# Reshaping an antibody interface with a biotin/lipoyl-binding carrier protein

The starting design was an antibody Fv modelled against a bacterial biotin/lipoyl-binding carrier protein. Nothing was measured experimentally; all structures and binding effects were computational predictions.

Target sequence: MTEVKAELVGNVWKITAKPGDQVAEDDVLMILESMKMEIPVTAPRAGRVSEIRVKETEVVKEGQVLVVLE

Starting design: VH: QVQLVQSGAEVKKPGSSVKVSCKASGYTFTSYNMHWVRQAPGQGLEWIGVISIRMDSAAYNQKFKGRATITADKSTSTAYMELSSLRSEDTAVYYCARIFYTTRPGVRKSMVWGQGTLVTVSS VL: QIQLTQSPSSLSASVGDRVTITCSASSSVKYIYWYQQKPGKAPKAWIYKTSKLASGVPSRFSGSGSGTDYTLTISSLQPEDFATYYCQQFNFVSSTFGGGTKVEIK

A model of the two together, with the target as the first chain:
């Protein structure tokens, strides 16, 4: 079980992963917007997406859990 | 195959401006940020800035704020870096680079650099 | 702005030697990226996210580190490894490079 966390404050622009998806290391799970830049959130390892804990448009904080991989 | 092809070498006088182009091919241009880096003769690499193509929004090394302008043209898949008020210390090879991240299994996970554009500033 | 200090600025070593290059950050960074550059050529991505080898990079290269202190190691130096190596950090809207380490073969 791996928690994928936000690396900085931002808002969720687009969630590309879904619960049940099998992802590889470095696959993009969602895109945050921060400081007028796109910030991709990527998988730290291969695994299956167990949970998406945020919604598009939501403002997230550094350290907030975004995705859970099993 | 991902490629970044830059415009040719330029010789400029102090006080003028230069605009270097970087044409991208082999990938979805709007899906990746584009960076600009320079290297003066005999010197190390120096980051100039980055643009989000989708957001049409650029961020700059503070050293170059006010002189550098990074833009992109989505219709031609071309990024640009313009540097104004040139001085002799701006003589350098200017590179565009796509820093890698990818969403696809099996796609090469490497950074791609343009071939470089020599800009010479002399009287 | 985060400063990266590479050490040594240059070194000379024999084929087969173990070579270690360091990159020290002025404050903690999450990842360091390494590039190889040969004279007259654009830099090539060499190591990304601190320890992951770019495509085509020989396994004699490795990267490690965390916080402020990072290394690139060549376990058995080969003639084709003659180059300058740069470390880089970025935090989405800014980036810096180290000053470079030139590796020369005796």
């Amino acid at each position: 079980m791996t928690e994928v966390k936000a690396e900085l404050v931002g808002n969720v622009w687009k969630i590309t992963a879904k619960p049940g998806d099998q992802v590889a290391e470095d696959d993009v799970l969602m895109i945050l917007e921060s400081m007028k830049m796109e910030i991709p959130v990527t998988a730290p390892r291969a695994g299956r997406v167990s949970e998406i804990r945020v919604k598009e448009t939501e403002v997230v904080k550094e350290g907030q859990v975004l995705v859970v991989l099993e | 195959q991902v490629q970044l092809v830059q415009s040719g070498a330029e010789v400029k006088k102090p006080g003028s401006s230069v605009k270097v182009s970087c044409k991208a091919s082999g990938y979805t241009f709007t899906s990746y940020n584009m960076h600009w880096v320079r290297q003066a003769p005999g010197q190390g690499l120096e980051w100039i800035g980055v643009i989000s193509i989708r957001m049409d929004s650029a961020a700059y090394n503070q050293k170059f704020k006010g002189r550098a302008t990074i833009t992109a043209d989505k219709s031609t898949s071309t990024a640009y870096m313009e540097l104004s008020s040139l001085r002799s210390e701006d003589t350098a090879v200017y590179y565009c680079a796509r820093i890698f991240y990818t969403t696809r299994p099996g796609v090469r996970k490497s950074m791609v650099w343009g071939q470089g554009t020599l800009v010479t500033v002399s009287s | 702005q985060i400063q990266l200090t590479q050490s040594p600025s240059s070194l000379s070593a024999s084929v087969g030697d173990r070579v270690t290059i360091t990159c020290s950050a002025s404050s903690s960074v999450k990842y360091i990226y390494w590039y190889q550059q040969k004279p007259g050529k654009a830099p090539k991505a060499w190591i990304y996210k601190t320890s992951k080898l770019a495509s085509g990079v020989p396994s004699r290269f490795s990267g490690s580190g965390s916080g402020t202190d990072y290394t690139l190691t060549i376990s058995s130096l080969q003639p084709e490894d003659f180059a300058t190596y740069y470390c880089q950090q970025f935090n989405f809207v800014s980036s810096t490079f180290g000053g470079g380490t030139k590796v020369e073969i005796k």

Binder residues carry H: (heavy chain) or L: (light chain), and target residues have no prefix. Numbering is sequential along each chain.

In CDR-H2, H:R54 lay against W13 and formed salt bridges with E33 and E38. Nearby, H:V50 touched M37, H:M55 rested on E33, K36 and M37, and H:S57 hydrogen-bonded to the K36 backbone. In CDR-H3, H:Y101 met P40 and H:K109 paired with D26. Light-chain lysines reached E7, E25 and D26, while L:F92 and L:V93 covered the hydrophobic L8, M35, M37 and I39.

Each step modified the template, meaning the best design up to that point.

## Step 1: H:S52 and H:S57

With S to N at both positions H:52 and H:57, binding was predicted to go down. H:S52 had grazed M37 and E38, and H:S57 had bonded to the K36 backbone. Asparagine may have been too bulky here, but the variant could not be placed reliably.

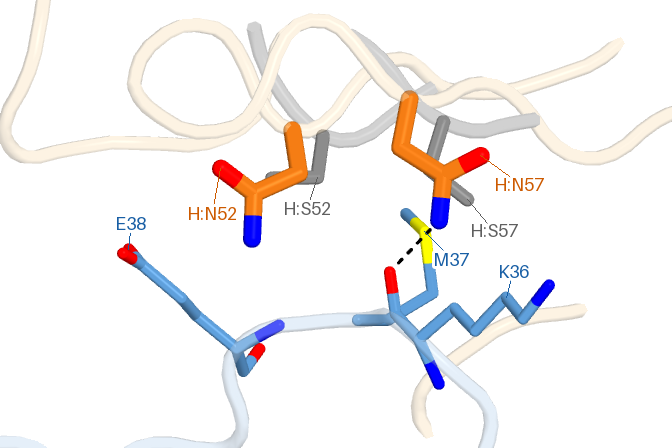
S to N at positions H:52 and H:57 near K36, M37 and E38, with old side chains gray, new ones orange and target residues blue. Throughout, dashed lines are the polar contacts of just the one model drawn; the discussion ignores those that don't recur across predictions.

## Step 2: H:T102 and L:K49

The modelled interaction was essentially unaffected by T to E at position H:102 with K to N at position L:49, so the template stayed. At L:49, a hydrogen bond replaced the salt bridge to D26, suggesting that a neutral partner could serve. H:102 still only brushed V28.

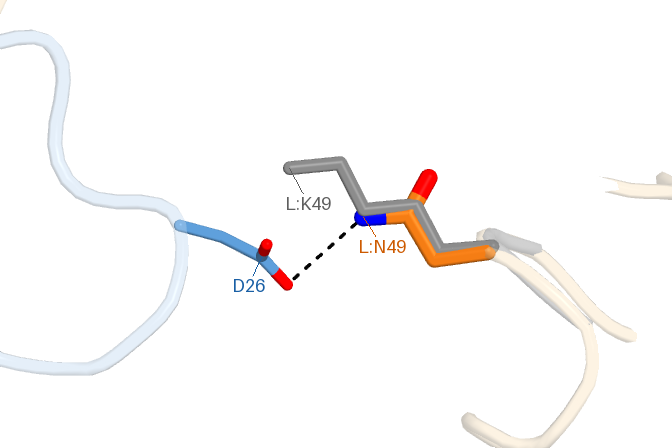
K to N at position L:49 beside D26, with the old binder overlaid on the new pose.

## Step 3: H:M55 and L:K52

Given M to E at position H:55 and K to N at position L:52, predicted binding dropped. No dependable pose emerged. Plausibly, glutamate was repelled by E33, where methionine had rested, and neutral asparagine could not replace the salt bridge to E25.

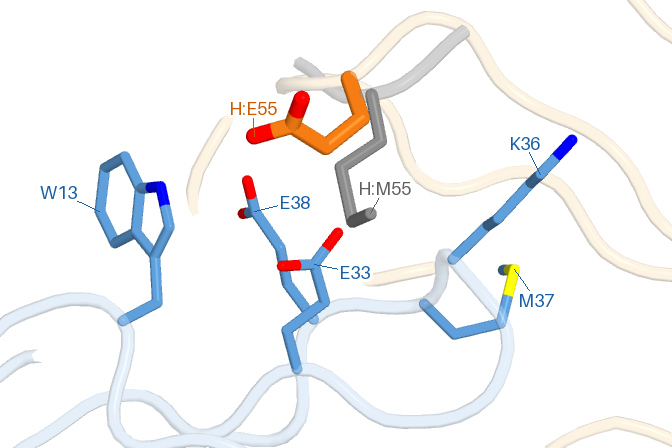
M to E at position H:55 near E33, K36 and M37.

## Step 4: H:N33 and H:T102

N to Q at position H:33 was evaluated with T to S at position H:102, and the prediction was strongly favorable. H:N33 had hardly reached E38, whereas glutamine, one methylene longer, hydrogen-bonded to its backbone and side chain. H:S52 also gained a bond to E38, and H:T103 settled against I31. H:102 remained marginal at V28, so glutamine's reach seemed the likelier cause, though it was not tested alone. This variant became the template.

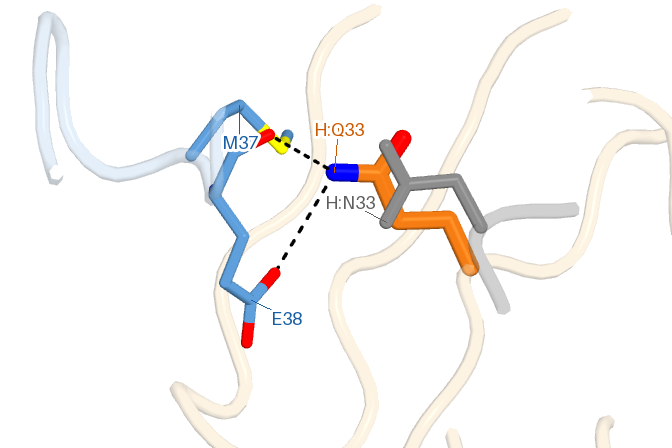
N to Q at position H:33 beside M37 and E38.

## Step 5: H:V50 and H:G106

The binder with V to A at position H:50 and G to L at position H:106 was expected to bind less avidly than the template. Alanine, like valine in this template, only skimmed M37. Leucine found no stable partner where glycine had brushed D27, and H:T103 left I31, perhaps because the loop needed glycine's flexibility.

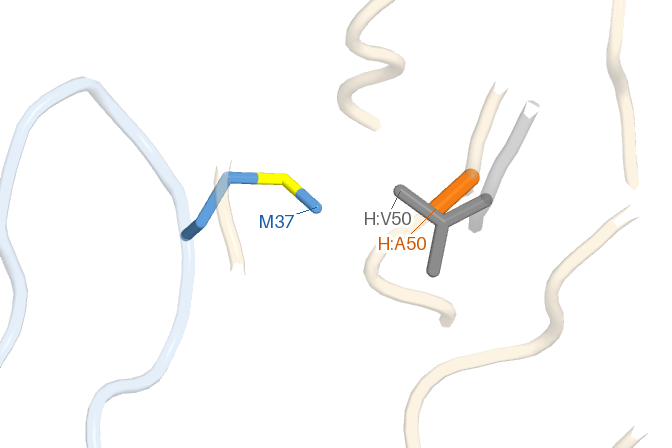
V to A at position H:50 beside M37.

## Step 6: H:S57 and H:A58

Together, S to Q at position H:57 and A to V at position H:58 decreased predicted affinity. Glutamine still touched K36 but lost the backbone hydrogen bond, whose spacing probably suited the short serine. H:58 stayed at the edge of M37, and H:R54 lost its packing against E38.

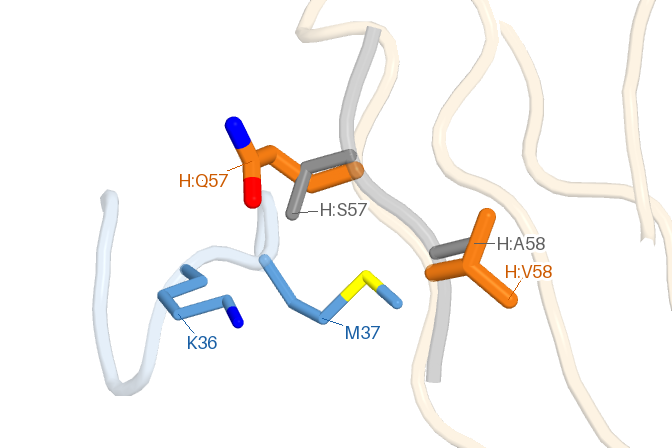
S to Q at position H:57 and A to V at position H:58 near K36 and M37.

## Step 7: H:R54 and H:Y101

When R to Y at position H:54 and Y to F at position H:101 were applied, computed binding went down. Tyrosine kept the W13 contact but, being uncharged, gave up the salt bridges to E33 and E38. H:F101 still met P40, which pointed toward the missing charge as the cause.

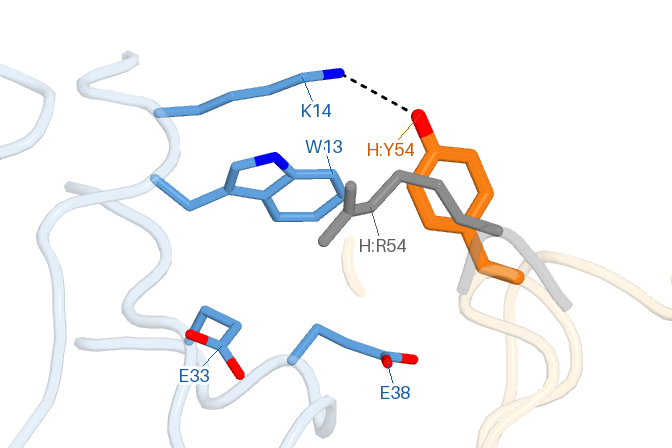
R to Y at position H:54 near W13, E33 and E38.

## Step 8: H:S52 and H:S57

With S to N at position H:52 and S to Q at position H:57, the predicted interaction suffered badly. The serines had hydrogen-bonded to E38 and the K36 backbone, respectively. Larger amides may have disrupted that close approach, although the new pose was too uncertain to interpret.

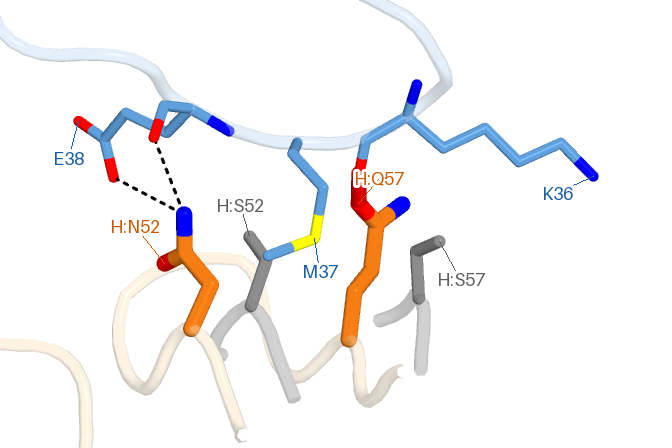
S to N at position H:52 and S to Q at position H:57 near K36, M37 and E38.

## Step 9: H:S52 and H:M55

Given S to N at position H:52 and M to R at position H:55, modelled binding dropped sharply. The substitutions removed the hydroxyl bonded to E38 and put a positive charge where methionine had lain against K36 and M37. Without a trustworthy pose, either remained a possible cause.

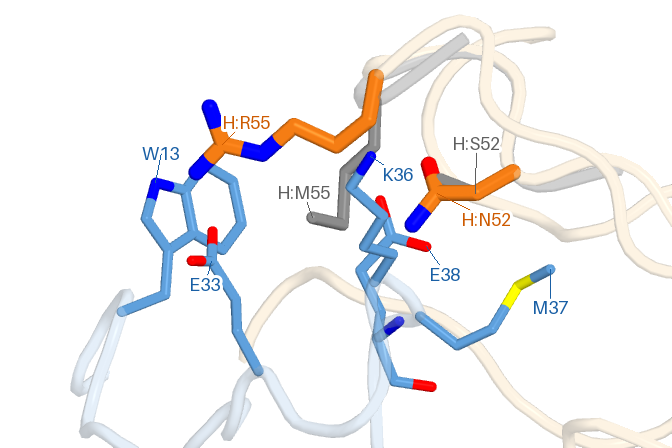
S to N at position H:52 and M to R at position H:55 near K36, M37 and E38, with the variant overlaid on the earlier pose.

## Step 10: H:V50 and H:M55

For V to I at position H:50 with M to L at position H:55, the computed verdict was favorable. The larger isoleucine packed against M37, which valine had scarcely reached, and leucine preserved methionine's contacts with E33, K36, M37 and E38. A snugger hydrophobic fit may have helped. H:Q33 also closed onto E38, and L:Y31 gained a hydrogen bond to E7. Both substitutions were carried forward.

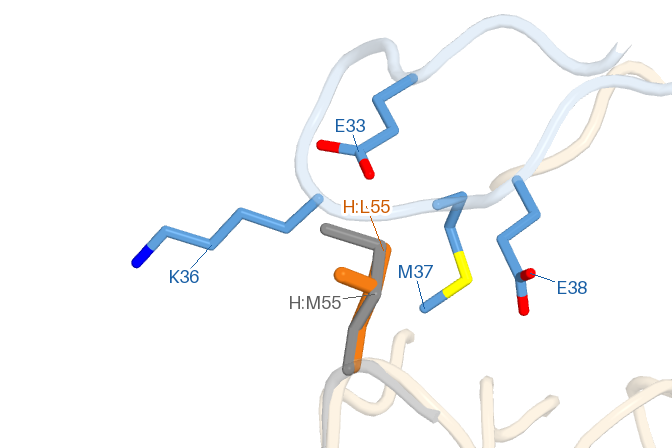
M to L at position H:55 among E33, K36, M37 and E38.

## Step 11: H:S52 and H:S102

The binder with S to N at position H:52 and S back to T at position H:102 was expected to bind far less avidly than the template. Asparagine pressed against M37 and E38 without serine's hydrogen bond, while H:L55 lost contact with both, suggesting crowding. H:102 merely traded a faint contact with V28 for one with P40.

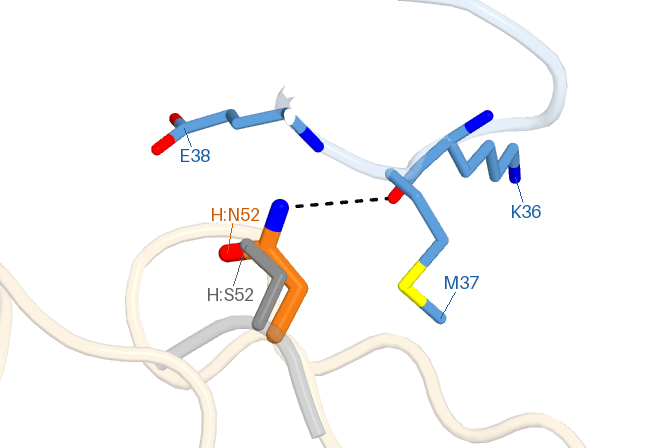
S to N at position H:52 near K36, M37 and E38.

## Step 12: H:R104 and L:V93

R to E at position H:104 with V to F at position L:93 increased predicted affinity. Valine had covered M35 and M37; the broad aromatic ring also reached L8, S34 and I39, apparently filling a largely hydrophobic patch. H:104 had no lasting target contact in either form, but an indirect role was possible, since in the same loop H:Y101 gained a hydrogen bond to D26 and H:T103 met W13. The pair joined the template.

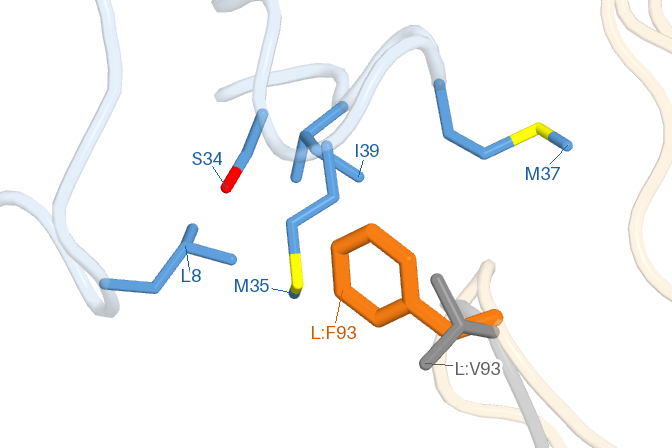
V to F at position L:93 among L8, S34, M35, M37 and I39.

## Step 13: H:K109 and H:M111

With K to Q at position H:109 and M to Y at position H:111, binding was predicted to go down. Lysine had lain along D26 and bonded to its backbone, whereas glutamine only grazed it. The hydrogen bonds from H:Y101 to D26 and from H:Q33 to the E38 backbone also disappeared. Neither residue at H:111 engaged the target steadily.

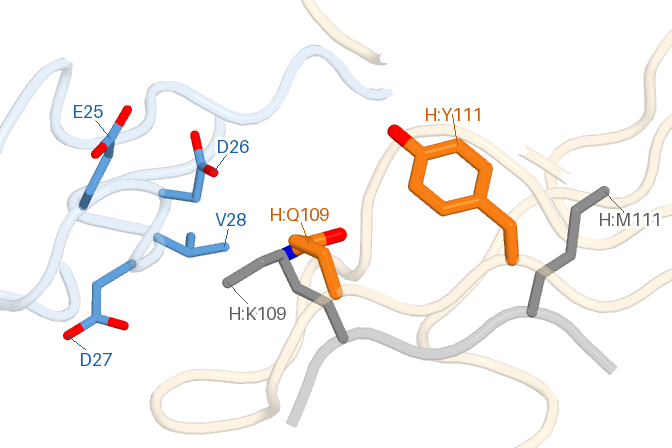
K to Q at position H:109 and M to Y at position H:111, shown with E25, D26, D27 and V28.

## Step 14: H:I99 and L:F92

With I to D at position H:99 and F to Y at position L:92, the modelled interaction benefited. Tyrosine left P40 but stayed on I39 and hydrogen-bonded to E7, probably suiting this boundary between hydrophobic and acidic surface. H:S52 also packed against E38. H:99 made no consistent target contact, leaving its contribution unclear. Both substitutions were kept.

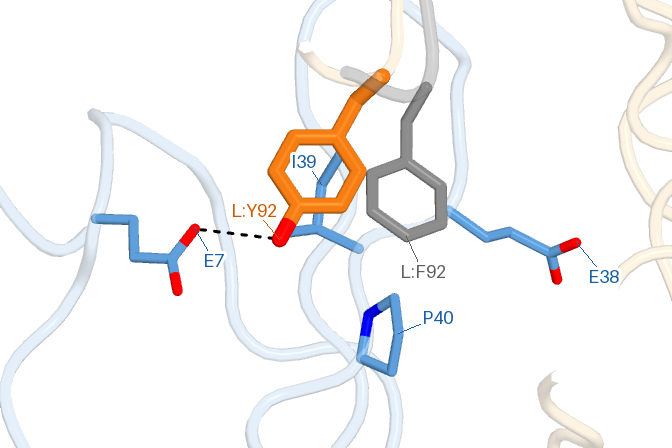
F to Y at position L:92 near E7, I39 and P40.

## Step 15: H:R54 and L:Y31

Given R to N at position H:54 and Y to F at position L:31, predicted binding dropped. Asparagine retained W13 but lost the salt bridges to E33 and E38, and phenylalanine lacked the hydroxyl that had bonded to E7. Hydrogen bonds from H:T103 to K14 and from L:Y48 to D26 vanished too, so several losses could have contributed.

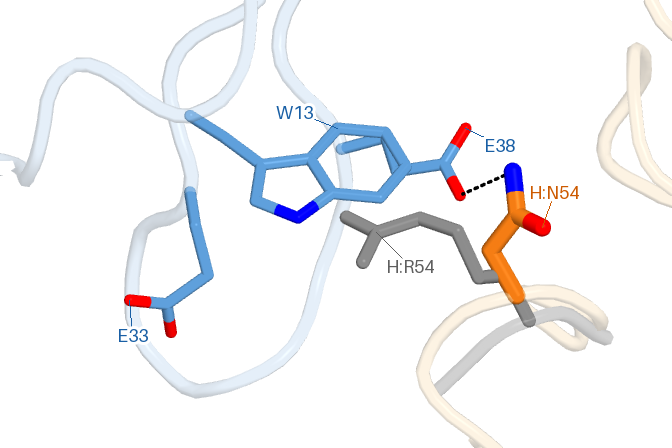
R to N at position H:54 near W13, E33 and E38.

## Step 16: H:R54 and H:T103

R to G at position H:54 was evaluated with T to V at position H:103, and the prediction was strongly unfavorable. Glycine surrendered the salt bridges and nearly all contact with W13, which tyrosine and asparagine had preserved; that may explain the steeper fall. Valine still touched W13 and I31, but packed against K14 without the earlier backbone hydrogen bond.

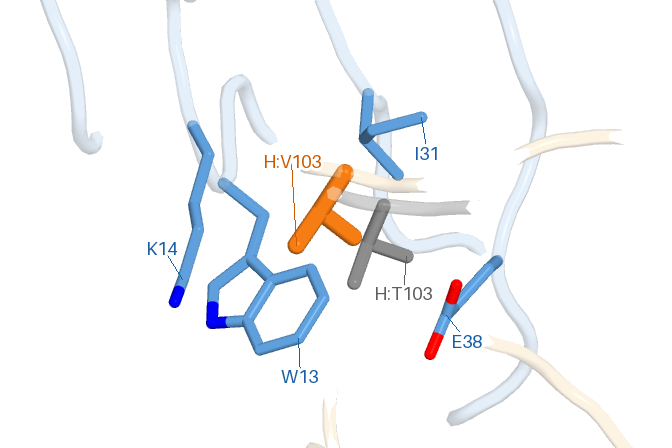
T to V at position H:103 near W13, K14 and I31.

## Step 17: H:Q33 and H:K109

The binder with Q back to N at position H:33 and K to L at position H:109 was expected to bind far less avidly than the template. The shorter amide lost its bond to the E38 backbone. Leucine still touched D26 but made neither lysine's backbone bond there nor its salt bridge to D27, and H:Y101 also released D26. Both acidic sites thus appeared less well matched.

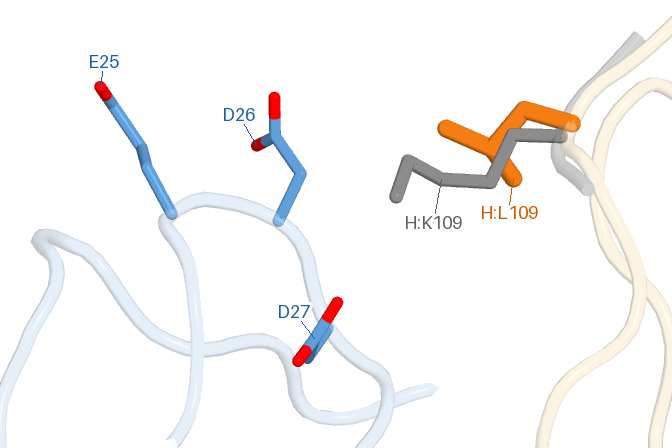
K to L at position H:109 near E25, D26 and D27.

## The final design and what the target favored

The best design came from step 14. Its interface was confidently modelled, and its predicted binding was far better than the starting design's.

Final design: VH: QVQLVQSGAEVKKPGSSVKVSCKASGYTFTSYQMHWVRQAPGQGLEWIGIISIRLDSAAYNQKFKGRATITADKSTSTAYMELSSLRSEDTAVYYCARDFYSTEPGVRKSMVWGQGTLVTVSS VL: QIQLTQSPSSLSASVGDRVTITCSASSSVKYIYWYQQKPGKAPKAWIYKTSKLASGVPSRFSGSGSGTDYTLTISSLQPEDFATYYCQQFNYFSSTFGGGTKVEIK

It carried the new residues H:Q33, H:I50, H:L55, H:D99, H:S102, H:E104, L:Y92 and L:F93.

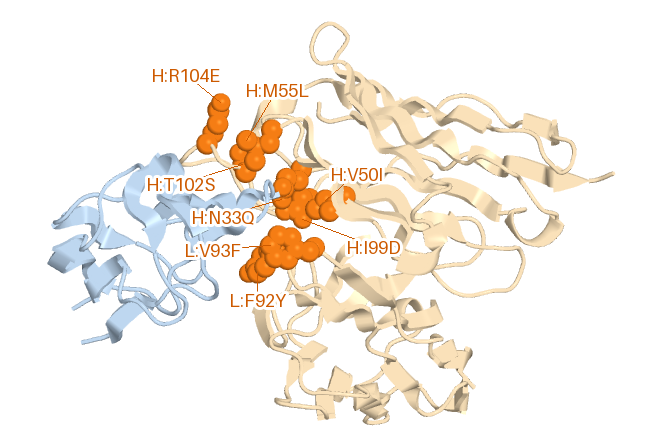
The whole final complex, with the target pale blue, the binder pale orange and side chains that differ from the start as orange spheres.

Because substitutions came in pairs, preferences at single positions remained inferences. Around E38, the predictions favored a long amide at H:33, a small hydroxyl at H:52, and arginine at H:54 to pair with E33 and E38 while covering W13. They also favored serine at H:57 for the K36 backbone and lysine at H:109 for D26 and D27.

Around M37, they favored hydrophobic bulk: isoleucine at H:50, leucine at H:55 and phenylalanine at L:93. Beside that patch, tyrosines at L:31 and L:92 supplied hydrogen bonds to E7.

The predictions argued against replacing the H:52 and H:57 serines with amides, putting a charge at H:55, or removing the positive charge at H:54 or H:109.